# Side-chain substitutions in a minibinder against a PilZ domain-containing protein

The target is a PilZ domain-containing protein from Pseudomonadota, and the starting design is a helical minibinder of 92 residues. All structures and outcomes described here are model predictions, and none has been checked by experiment.

Target sequence: MTNSSVERRKKTRLQCSEGFSASKLNNGTNEFELTSINYTHDGIALFKPQPLPDIDQFEISFDYVLDGETVRIERLPCAIVHVHDSDEGVMYGAAFKLEETSAKQIEDLIRIEEDIALKASMIV

Starting binder sequence: MDEEELKEANKVLSELIEVFEEYFGEDSEEVKELKELKGMPIDKEALKILRKYAEEIKKEGKNSEKAFRYLRRAFLLAKIMRKKKKKKKKKQ

The predicted pose of the binder on its target:
């Protein structure tokens, strides 16, 4: 982009790659494990065969392997903002609460997004 | 409020703004948004990261893909820091 608006966010969710762990949602009393489907630094799509309880505020944890290093996202505040039921289960959209997130974790979320995008561009 | 911390934040922001002006021009939306952060405290961790990015960008040529990646990181982090400040102000 030659006149480059750096603000133009990449709107496309990126498929979670081989190095991405399952995600854990915690609401302070219960923990739920979900499959990580696609990702941006702003949020993540998650899948579970059986629905979550009717709760929309969580802390999310997941790992991503970046160049042999494990980048750990631990207890990141998030909110469920989208729910899609299907015959196979339920898809959830979780938005990260970045204003409640440390600068280091924000950097890590962006680094994960960049690595996934790079790997996706290498697929032919 | 620590006056020395505010001086450091403004110094880092000024360096970052100069870099953004070189890439996008003085009248760009990116530069205007960064200038809105001047005079605001920014936490030390964020400043350390922003300084690192400004230094990495300066090493690169104008059309560097690597520089653009660091520009994007810096801009996103700065916007999030602005939102944090607005929320703290509202709670007071």
């Amino acid at each position: 982009m030659t006149n480059s608006s750096v603000e133009r966010r990449k709107k496309t969710r990126l498929q979670c790659s081989e190095g991405f762990s399952a995600s854990k949602l915690n609401n302070g009393t219960n923990e739920f494990e979900l499959t990580s489907i696609n990702y941006t630094h702003d949020g993540i799509a998650l899948f579970k065969p059986q629905p979550l309880p009717d709760i929309d505020q969580f802390e999310i944890s997941f790992d991503y392997v970046l160049d042999g290093e494990t980048v750990r996202i631990e207890r990141l505040p998030c909110a469920i903002v989208h729910v899609h039921d299907s015959d196979e289960g339920v898809m959830y959209g979780a938005a990260f609460k970045l204003e409640e997130t440390s600068a280091k974790q924000i950097e890590d979320l962006i680094r994960i997004e960049e690595d996934i995008a790079l790997k996706a561009s290498m697929i032919v | 409020m620590d006056e020395e911390e505010l001086k450091e934040a403004n110094k880092v922001l000024s360096e970052l703004i100069e870099v953004f002006e070189e890439y996008f021009g003085e009248d760009s939306e990116e530069v205007k948004e960064l200038k809105e952060l001047k005079g605001m405290p920014i936490d030390k961790e964020a400043l350390k990261i922003l300084r690192k990015y400004a230094e990495e960008i300066k090493k690169e040529g104008k059309n560097s893909e690597k520089a653009f990646r660091y520009l994007r990181r810096a801009f996103l982090l700065a916007k999030i820091m602005r939102k944090k400040k607005k929320k703290k102000k509202k709670k007071q």

The binder's fourth helix supplies most of the contacts. Its Leu76, Leu77 and Ile80 cover a largely nonpolar target surface formed by His41, Leu98, Ala103, Ile106 and Ile110. Around them, the binder's Arg72, Arg73, Lys79 and Lys87 form salt bridges with the target's Glu113, Glu114, Glu7 and Glu99, respectively. The binder's third helix lies along the target's Ala103, Lys104 and Glu107, while its Phe24, Glu30 and Phe75 gather around Val6, in a helix near the target's N-terminus.

Each round makes substitutions in the baseline, meaning the best design so far, and compares the variant with it.

1. The first round combines L71A and I80D. The binder's Leu71 only grazes the target's Val6, whereas Ile80 rests against the target's Leu98 and Ile106. Introduced into this binder, the pair is a predicted setback for binding. Ala71 makes no lasting contact, and Asp80 keeps the old neighbors while adding a hydrogen bond to the target's His41. That bond may not repay the cost of putting a carboxylate on a nonpolar surface, although the smaller side chain at 71 could also contribute.

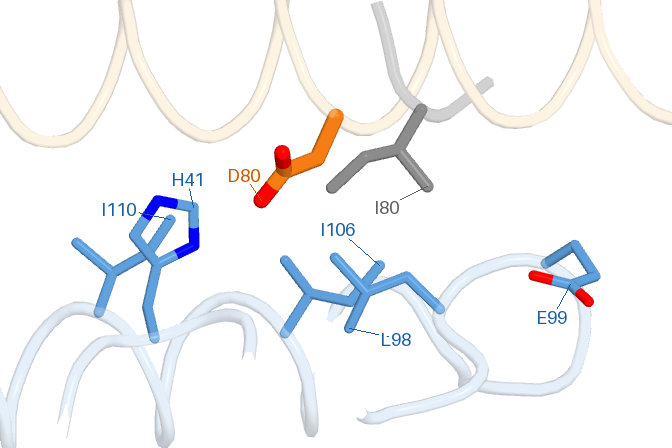
Close-up of I80D, with the old side chain in gray, the new one in orange, and the target's His41, Leu98, Glu99, Ile106 and Ile110 in blue. Only one of the repeated predictions is pictured each time, with dashes for its possible hydrogen bonds; some don't hold up in repeat predictions, and the text doesn't count them.

2. R72Y is tried with I80L. The binder's Arg72 touches the target's Val6 and pairs with Glu113, and Ile80 spans the target's Leu98 and Ile106. With these substitutions, predicted affinity falls sharply. Tyr72 finds no stable partner, and Leu80 reaches Leu98 but not Ile106. The lost salt bridge and the less complete nonpolar fit are both plausible causes.

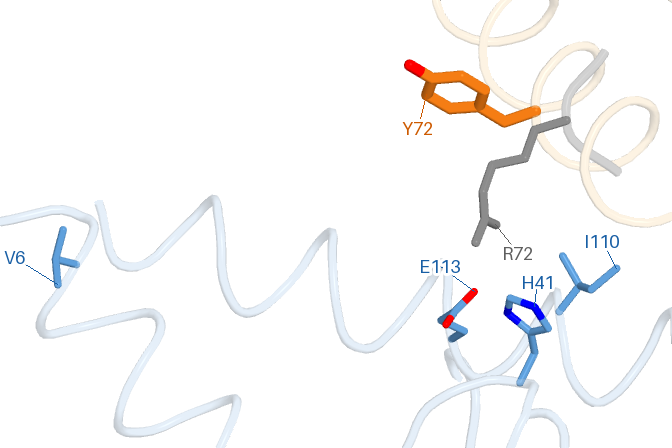
R72Y is shown with the target's Val6, His41, Ile110 and Glu113.

3. F75L and I80F replace the binder's Phe75, which lies against the target's Val6 and Glu7, and Ile80, the neighbor of the target's Leu98 and Ile106. Relative to the baseline, the variant is modelled as a roughly equivalent binder and is not retained. Phe80 keeps its predecessor's partners, but Leu75 loses touch with the target. The salt bridge from the binder's Lys79 to Glu7 disappears, while its Lys87 gains one to the target's Glu100. Position 80 seems able to accommodate a ring, and the contacts of Phe75 may be dispensable.

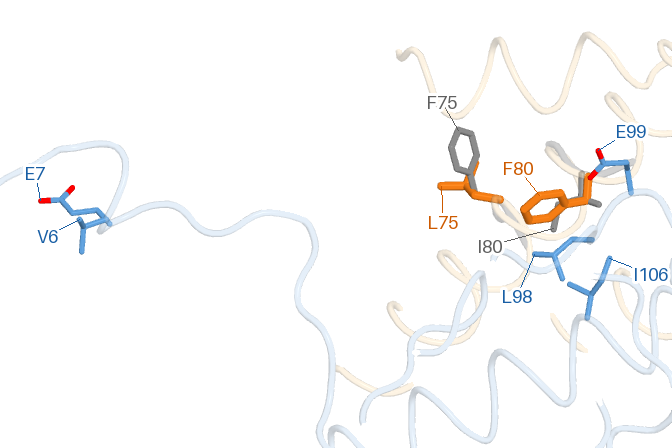
I80F and F75L are shown with the target's Val6, Glu7, Leu98, Glu99 and Ile106.

4. This round makes E45L, R69Y and F75N. The binder's Glu45 hydrogen-bonds to the target backbone at Ala103 and Lys104, Arg69 lies against the target's Glu114, and Phe75 covers its Val6 and Glu7. Given these changes, the variant is expected to fall far short of the baseline in binding. No reliable bound arrangement emerges, so new contacts cannot be described. Leucine cannot make the side-chain hydrogen bonds of glutamate, but that is only one possible cause when three separate sites change together.

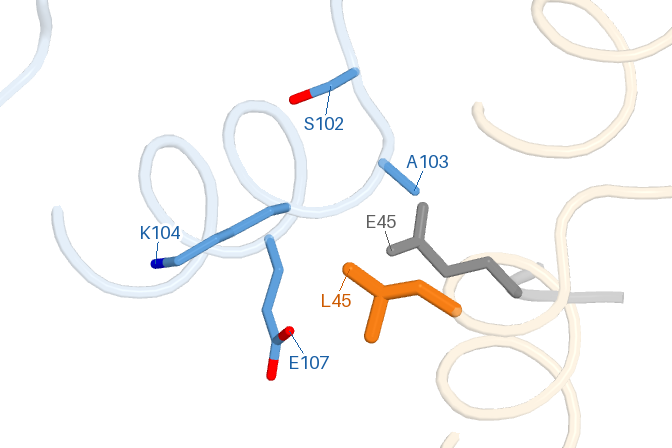
E45L is shown with the target's Ser102, Ala103, Lys104 and Glu107.

5. F24Y, E30Q and F75Y all alter binder residues that touch the target's Val6. Glu30 also hydrogen-bonds to the target's Ser5 and the Val6 backbone, and Phe75 reaches its Glu7. Were the binder to take on all three, the predicted result would be little change in binding, so the baseline stays. None of the new side chains holds a contact, and the Lys79 bridge to the target's Glu7 is again lost. The target's N-terminal segment therefore appears to contribute less than its many contacts would suggest.

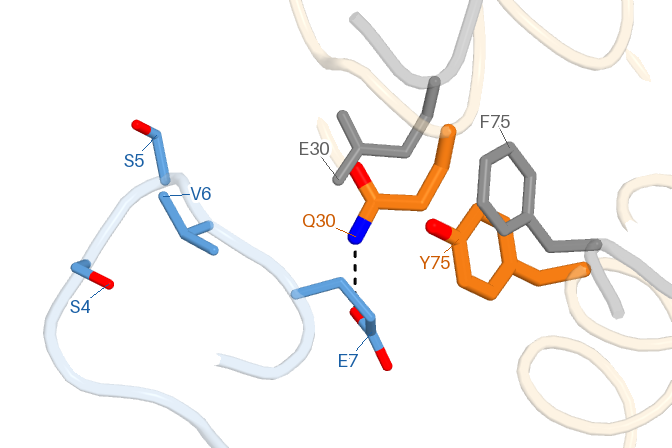
E30Q and F75Y are shown with the target's Ser4, Ser5, Val6 and Glu7.

6. F75V, L76F and I80K come next. In the baseline, Phe75 meets the target's Val6 and Glu7, Leu76 its His41 and Ile110, and Ile80 its Leu98 and Ile106. Swapping in this set is predicted to leave a much weaker binder. The model cannot place the variant on the target with confidence. A ring at 76 may crowd the interface, and lysine at 80 would bring a charge to a nonpolar patch, but neither explanation is tested separately.

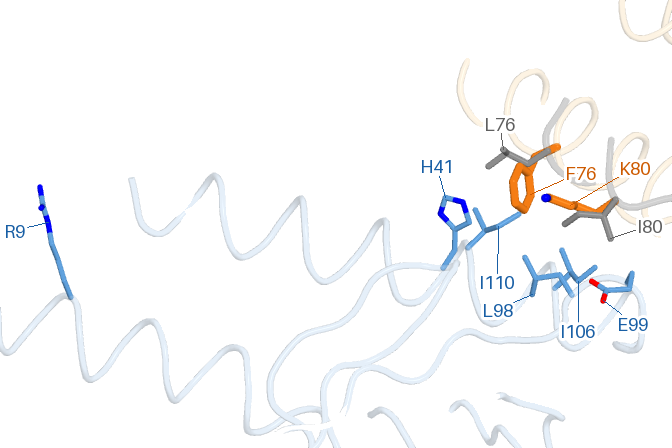
L76F and I80K are shown with the target's Arg9, His41, Leu98, Glu99, Ile106 and Ile110.

7. F24Y is now joined by E45K and K84Q. The binder's Phe24 touches the target's Val6, Glu45 bonds to its backbone at Ala103 and Lys104, and Lys84 lies along its Glu99 and bonds to the Thr101 backbone. Together the substitutions are a computed setback for binding. The binder shifts, and Tyr24 and Lys45 both lose contact, although Gln84 keeps the old interactions and adds a bond to the target's Leu98 backbone. Because F24Y was tolerated in round 5, E45K is a reasonable suspect: exposed backbone amides near the start of a helix suit a carboxylate, and lysine cannot accept their hydrogen bonds.

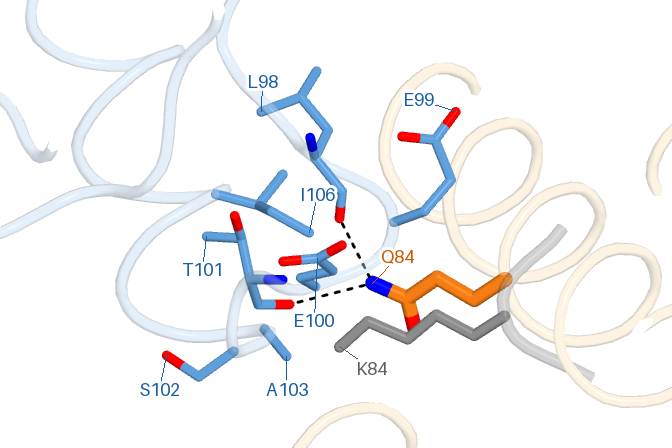
K84Q is shown with the target's Leu98, Glu99, Glu100, Thr101, Ser102, Ala103 and Ile106.

8. L76N and I80M change the binder's Leu76, which contacts the target's His41 and Ile110, and Ile80, which contacts its Leu98 and Ile106. With this pair, modelled affinity drops steeply. Asn76 keeps only Ile110, while Met80 retains its partners and extends to His41. The binder moves, and its Glu45 lets go of the target's Lys104. Small, polar asparagine is probably a poor replacement for leucine on this surface, though methionine may share the responsibility.

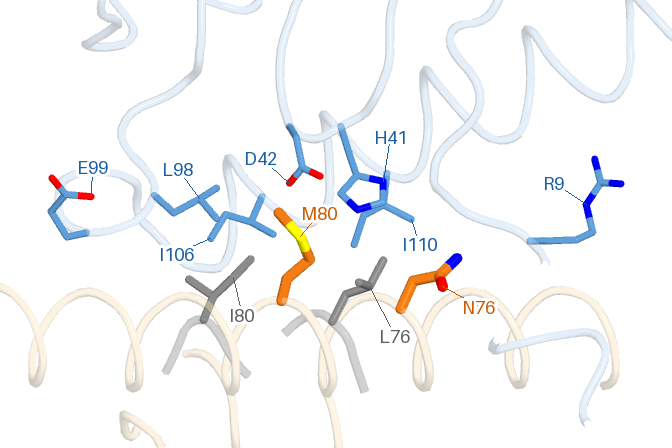
I80M and L76N are shown with the target's Arg9, His41, Asp42, Leu98, Glu99, Ile106 and Ile110.

9. L71M and F75R replace the binder's Leu71, in marginal contact with the target's Val6, and Phe75, which sits on Val6 and Glu7. The variant is predicted to bind about as well as the baseline and is set aside. Neither new residue engages the target, so Arg75 forms no salt bridge despite the nearby Glu7. As in rounds 3 and 5, the binder's Lys79 loses its own bridge to that glutamate with no evident net penalty.

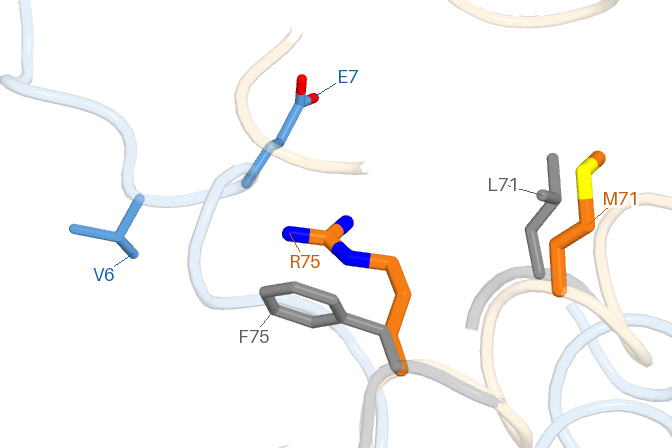
F75R and L71M are shown with the target's Val6 and Glu7.

10. This round combines K52R, I80V and K86E. The binder's Lys52 pairs with the target's Glu107, Ile80 lies on its Leu98 and Ile106, and Lys86 has no regular partner. The variant is expected to surpass the baseline in binding and becomes the new baseline, carrying all three substitutions forward. Arg52 preserves the salt bridge, Val80 preserves both nonpolar partners, and Glu86 stays clear of the target. The binder's Ile49 loses contact with Glu107. Arginine offers more hydrogen-bonding geometries than lysine, and valine may fit neatly, but the contacts do not explain the gain.

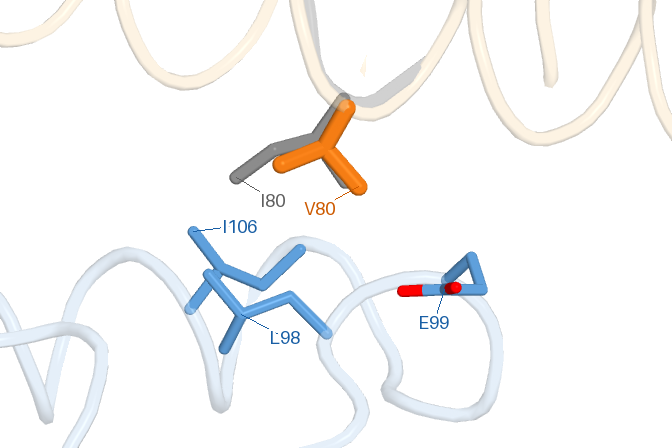
I80V is shown with the target's Leu98, Glu99 and Ile106.

11. K32R and Y53L follow. The binder's Lys32 has no persistent target contact, whereas Tyr53 lies against the target's Glu107 and hydrogen-bonds to it. Were the binder to adopt both, the predicted result would be improved binding, and so both enter the baseline. Arg32 remains out of contact, and Leu53 only brushes Glu107. The binder's Arg73, however, now reaches Glu107, and also comes close to the like-charged target residue Arg111. Removing the tyrosine ring may give Arg73 room to engage the glutamate, although a contribution from K32R cannot be excluded.

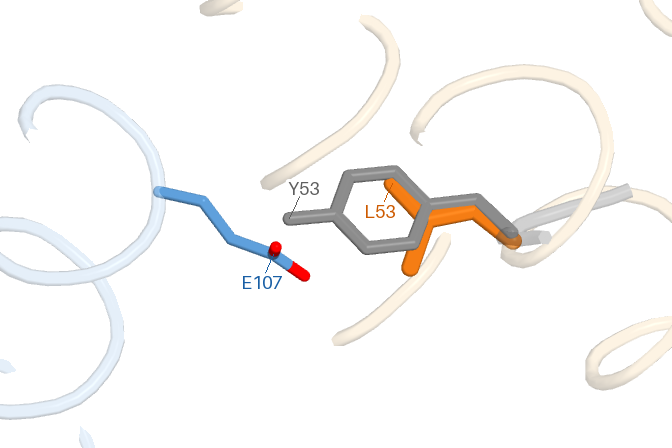
Y53L is shown beside the target's Glu107, with the old binder laid onto the new pose.

12. L71A is paired with L77F. The binder's Leu71 is now out of steady contact, and Leu77 sits against the target's Ala103 and Ile106. Swapping in the pair is expected to leave a weaker binder. Phe77 adds the target's Glu107 to its neighbors, but the binder shifts, and its Phe24 and Glu30 lose contacts with the target's N-terminal segment. The ring may be too bulky for this site. Yet L71A also appeared in the setback of round 1, so an effect on the binder's own packing is possible.

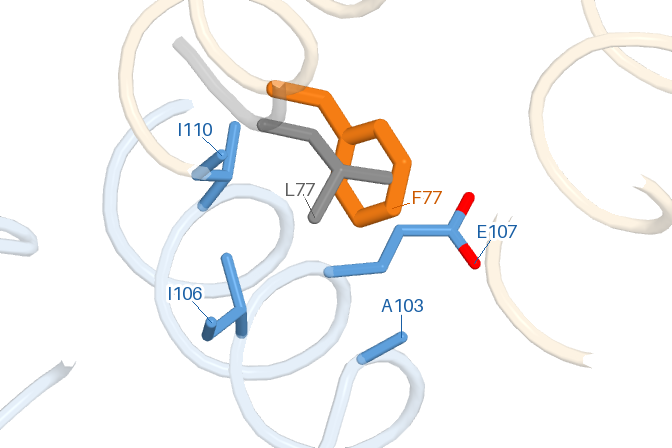
L77F is shown with the target's Ala103, Ile106, Glu107 and Ile110.

13. R69M, L76G and V80M are made together. The binder's Arg69 touches the target's Glu114, Leu76 now meets its Glu7, His41 and Ile110, and Val80 meets its Leu98 and Ile106. Introduced into the baseline, the set is a large predicted setback for binding. Met80 keeps its partners, but Met69 and Gly76 only skim Glu114 and Ile110, respectively, and the binder is displaced. Glycine removes a central side chain and tends to destabilize helices. With rounds 6 and 8, this suggests a need for leucine's size and character at 76, although position 80 changes each time too.

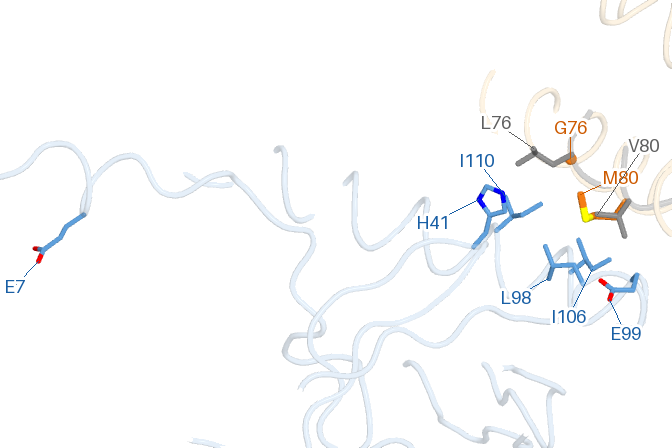
V80M and L76G are shown with the target's Glu7, His41, Leu98, Glu99, Ile106 and Ile110.

14. This round joins R72H, L77F and K90A. The binder's Arg72 contacts the target's Val6 and Lys10 and pairs with Glu113, Leu77 rests on its Ala103 and Ile106, and Lys90 has no stable partner. With these substitutions, predicted affinity falls. His72 and Ala90 make no lasting contacts, while Phe77 spreads onto the target's Glu107 and Ile110 and the binder shifts. A new salt bridge from the binder's Lys91 to the target's Glu99 does not compensate. Losing Arg72, as in round 2, and enlarging residue 77, as in round 12, are both likely contributors.

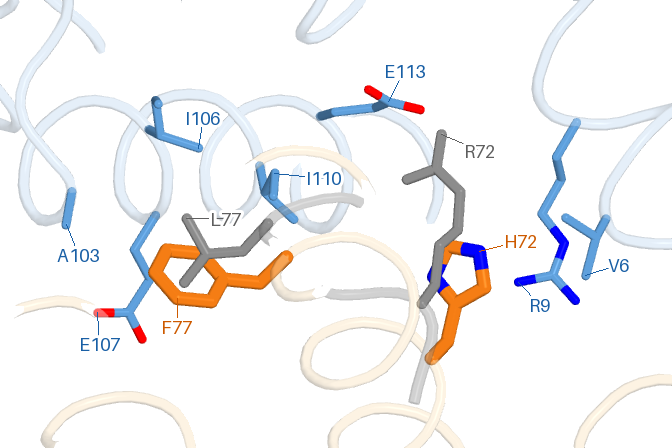
L77F and R72H are shown with the target's Val6, Arg9, Ala103, Ile106, Glu107, Ile110 and Glu113.

15. R69Q, L77Y and K79H replace the binder's Arg69, beside the target's Glu114, Leu77, on its Ala103 and Ile106, and Lys79, paired with its Glu7. Relative to the baseline, the variant is modelled as a far poorer binder. Gln69 makes only glancing contact with the target's Glu114 and Leu118, and His79 disengages. Tyr77 bonds to the Ala103 backbone and touches Ile106, Glu107 and Ile110, but the binder again shifts. The Glu7 bridge seemed dispensable earlier, so suspicion falls more on the ring at 77 and the loss of positive charge at 69.

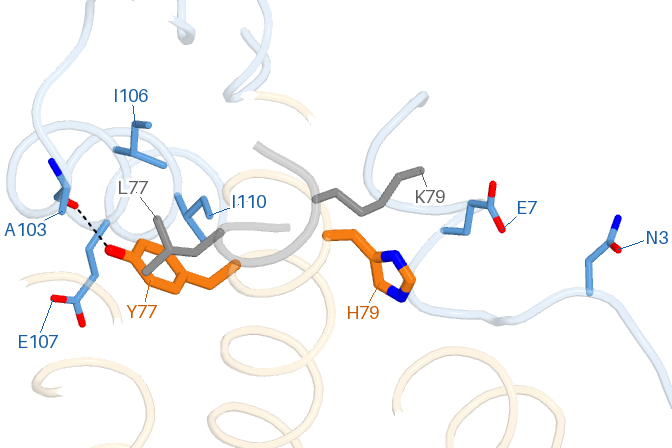
L77Y and K79H are shown with the target's Asn3, Glu7, Ala103, Ile106, Glu107 and Ile110.

16. D43E and M81I alter the binder's Asp43, a loop residue without a steady partner, and Met81, which lightly touches the target's Ile106. The variant is expected to roughly equal the baseline in binding and is not kept. Neither new side chain engages the target, and the binder's Glu45 loses its bond to the target's Lys104 backbone. Both are conservative changes at the margin of the interface, which probably accounts for the small effect.

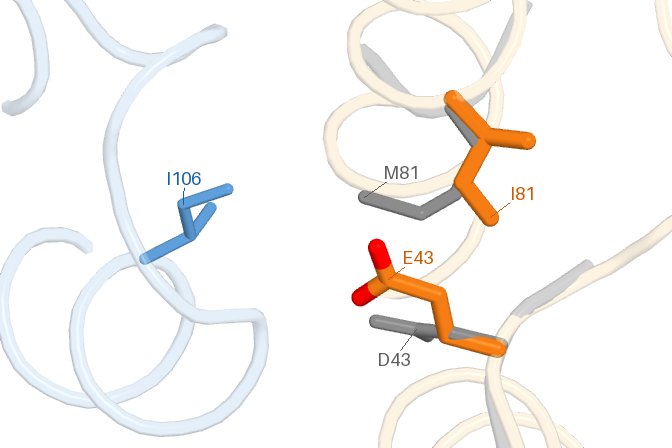
M81I and D43E are shown with the target's Ile106.

The best design overall is that of round 11. It carries K32R, K52R, Y53L, I80V and K86E, has a confidently modelled interface, and is predicted to bind better than the starting design.

Final binder sequence: MDEEELKEANKVLSELIEVFEEYFGEDSEEVRELKELKGMPIDKEALKILRRLAEEIKKEGKNSEKAFRYLRRAFLLAKVMRKKKEKKKKKQ

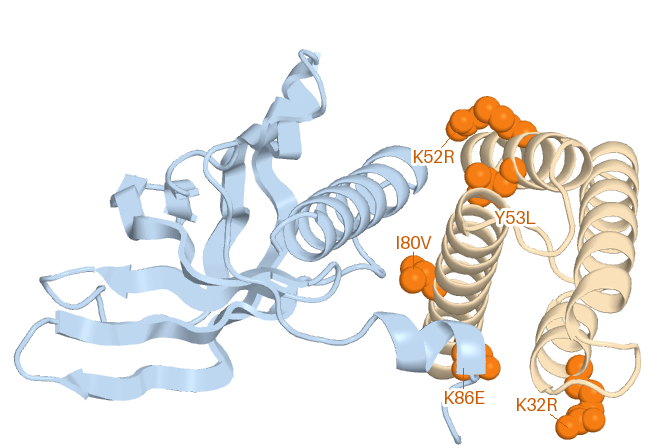
The whole final complex is shown with the target in pale blue, the binder in pale orange, and the side chains that differ from the start as orange spheres.

Because every round changes several residues, the preferences of individual positions remain inferences. The predictions favor a binder that covers the target's His41, Leu98, Ala103, Ile106 and Ile110 with moderately sized aliphatic side chains: leucine at 76 and 77, and valine at 80, where isoleucine and phenylalanine also appear acceptable. They disfavor aromatic rings at 76 or 77, asparagine or glycine at 76, and a charge at 80, even where the replacement adds a contact.

Around this center, the predictions favor arginines at binder positions 52, 69, 72 and 73, facing the target's Glu107, Glu113 and Glu114, with leucine at 53 in place of tyrosine. They also favor keeping the binder's Glu45 to accept hydrogen bonds from the target backbone at Ala103 and Lys104. Contacts with the target's Ser5, Val6 and Glu7 appear more negotiable, so the nonpolar center and the arginines beside it are the features to preserve first.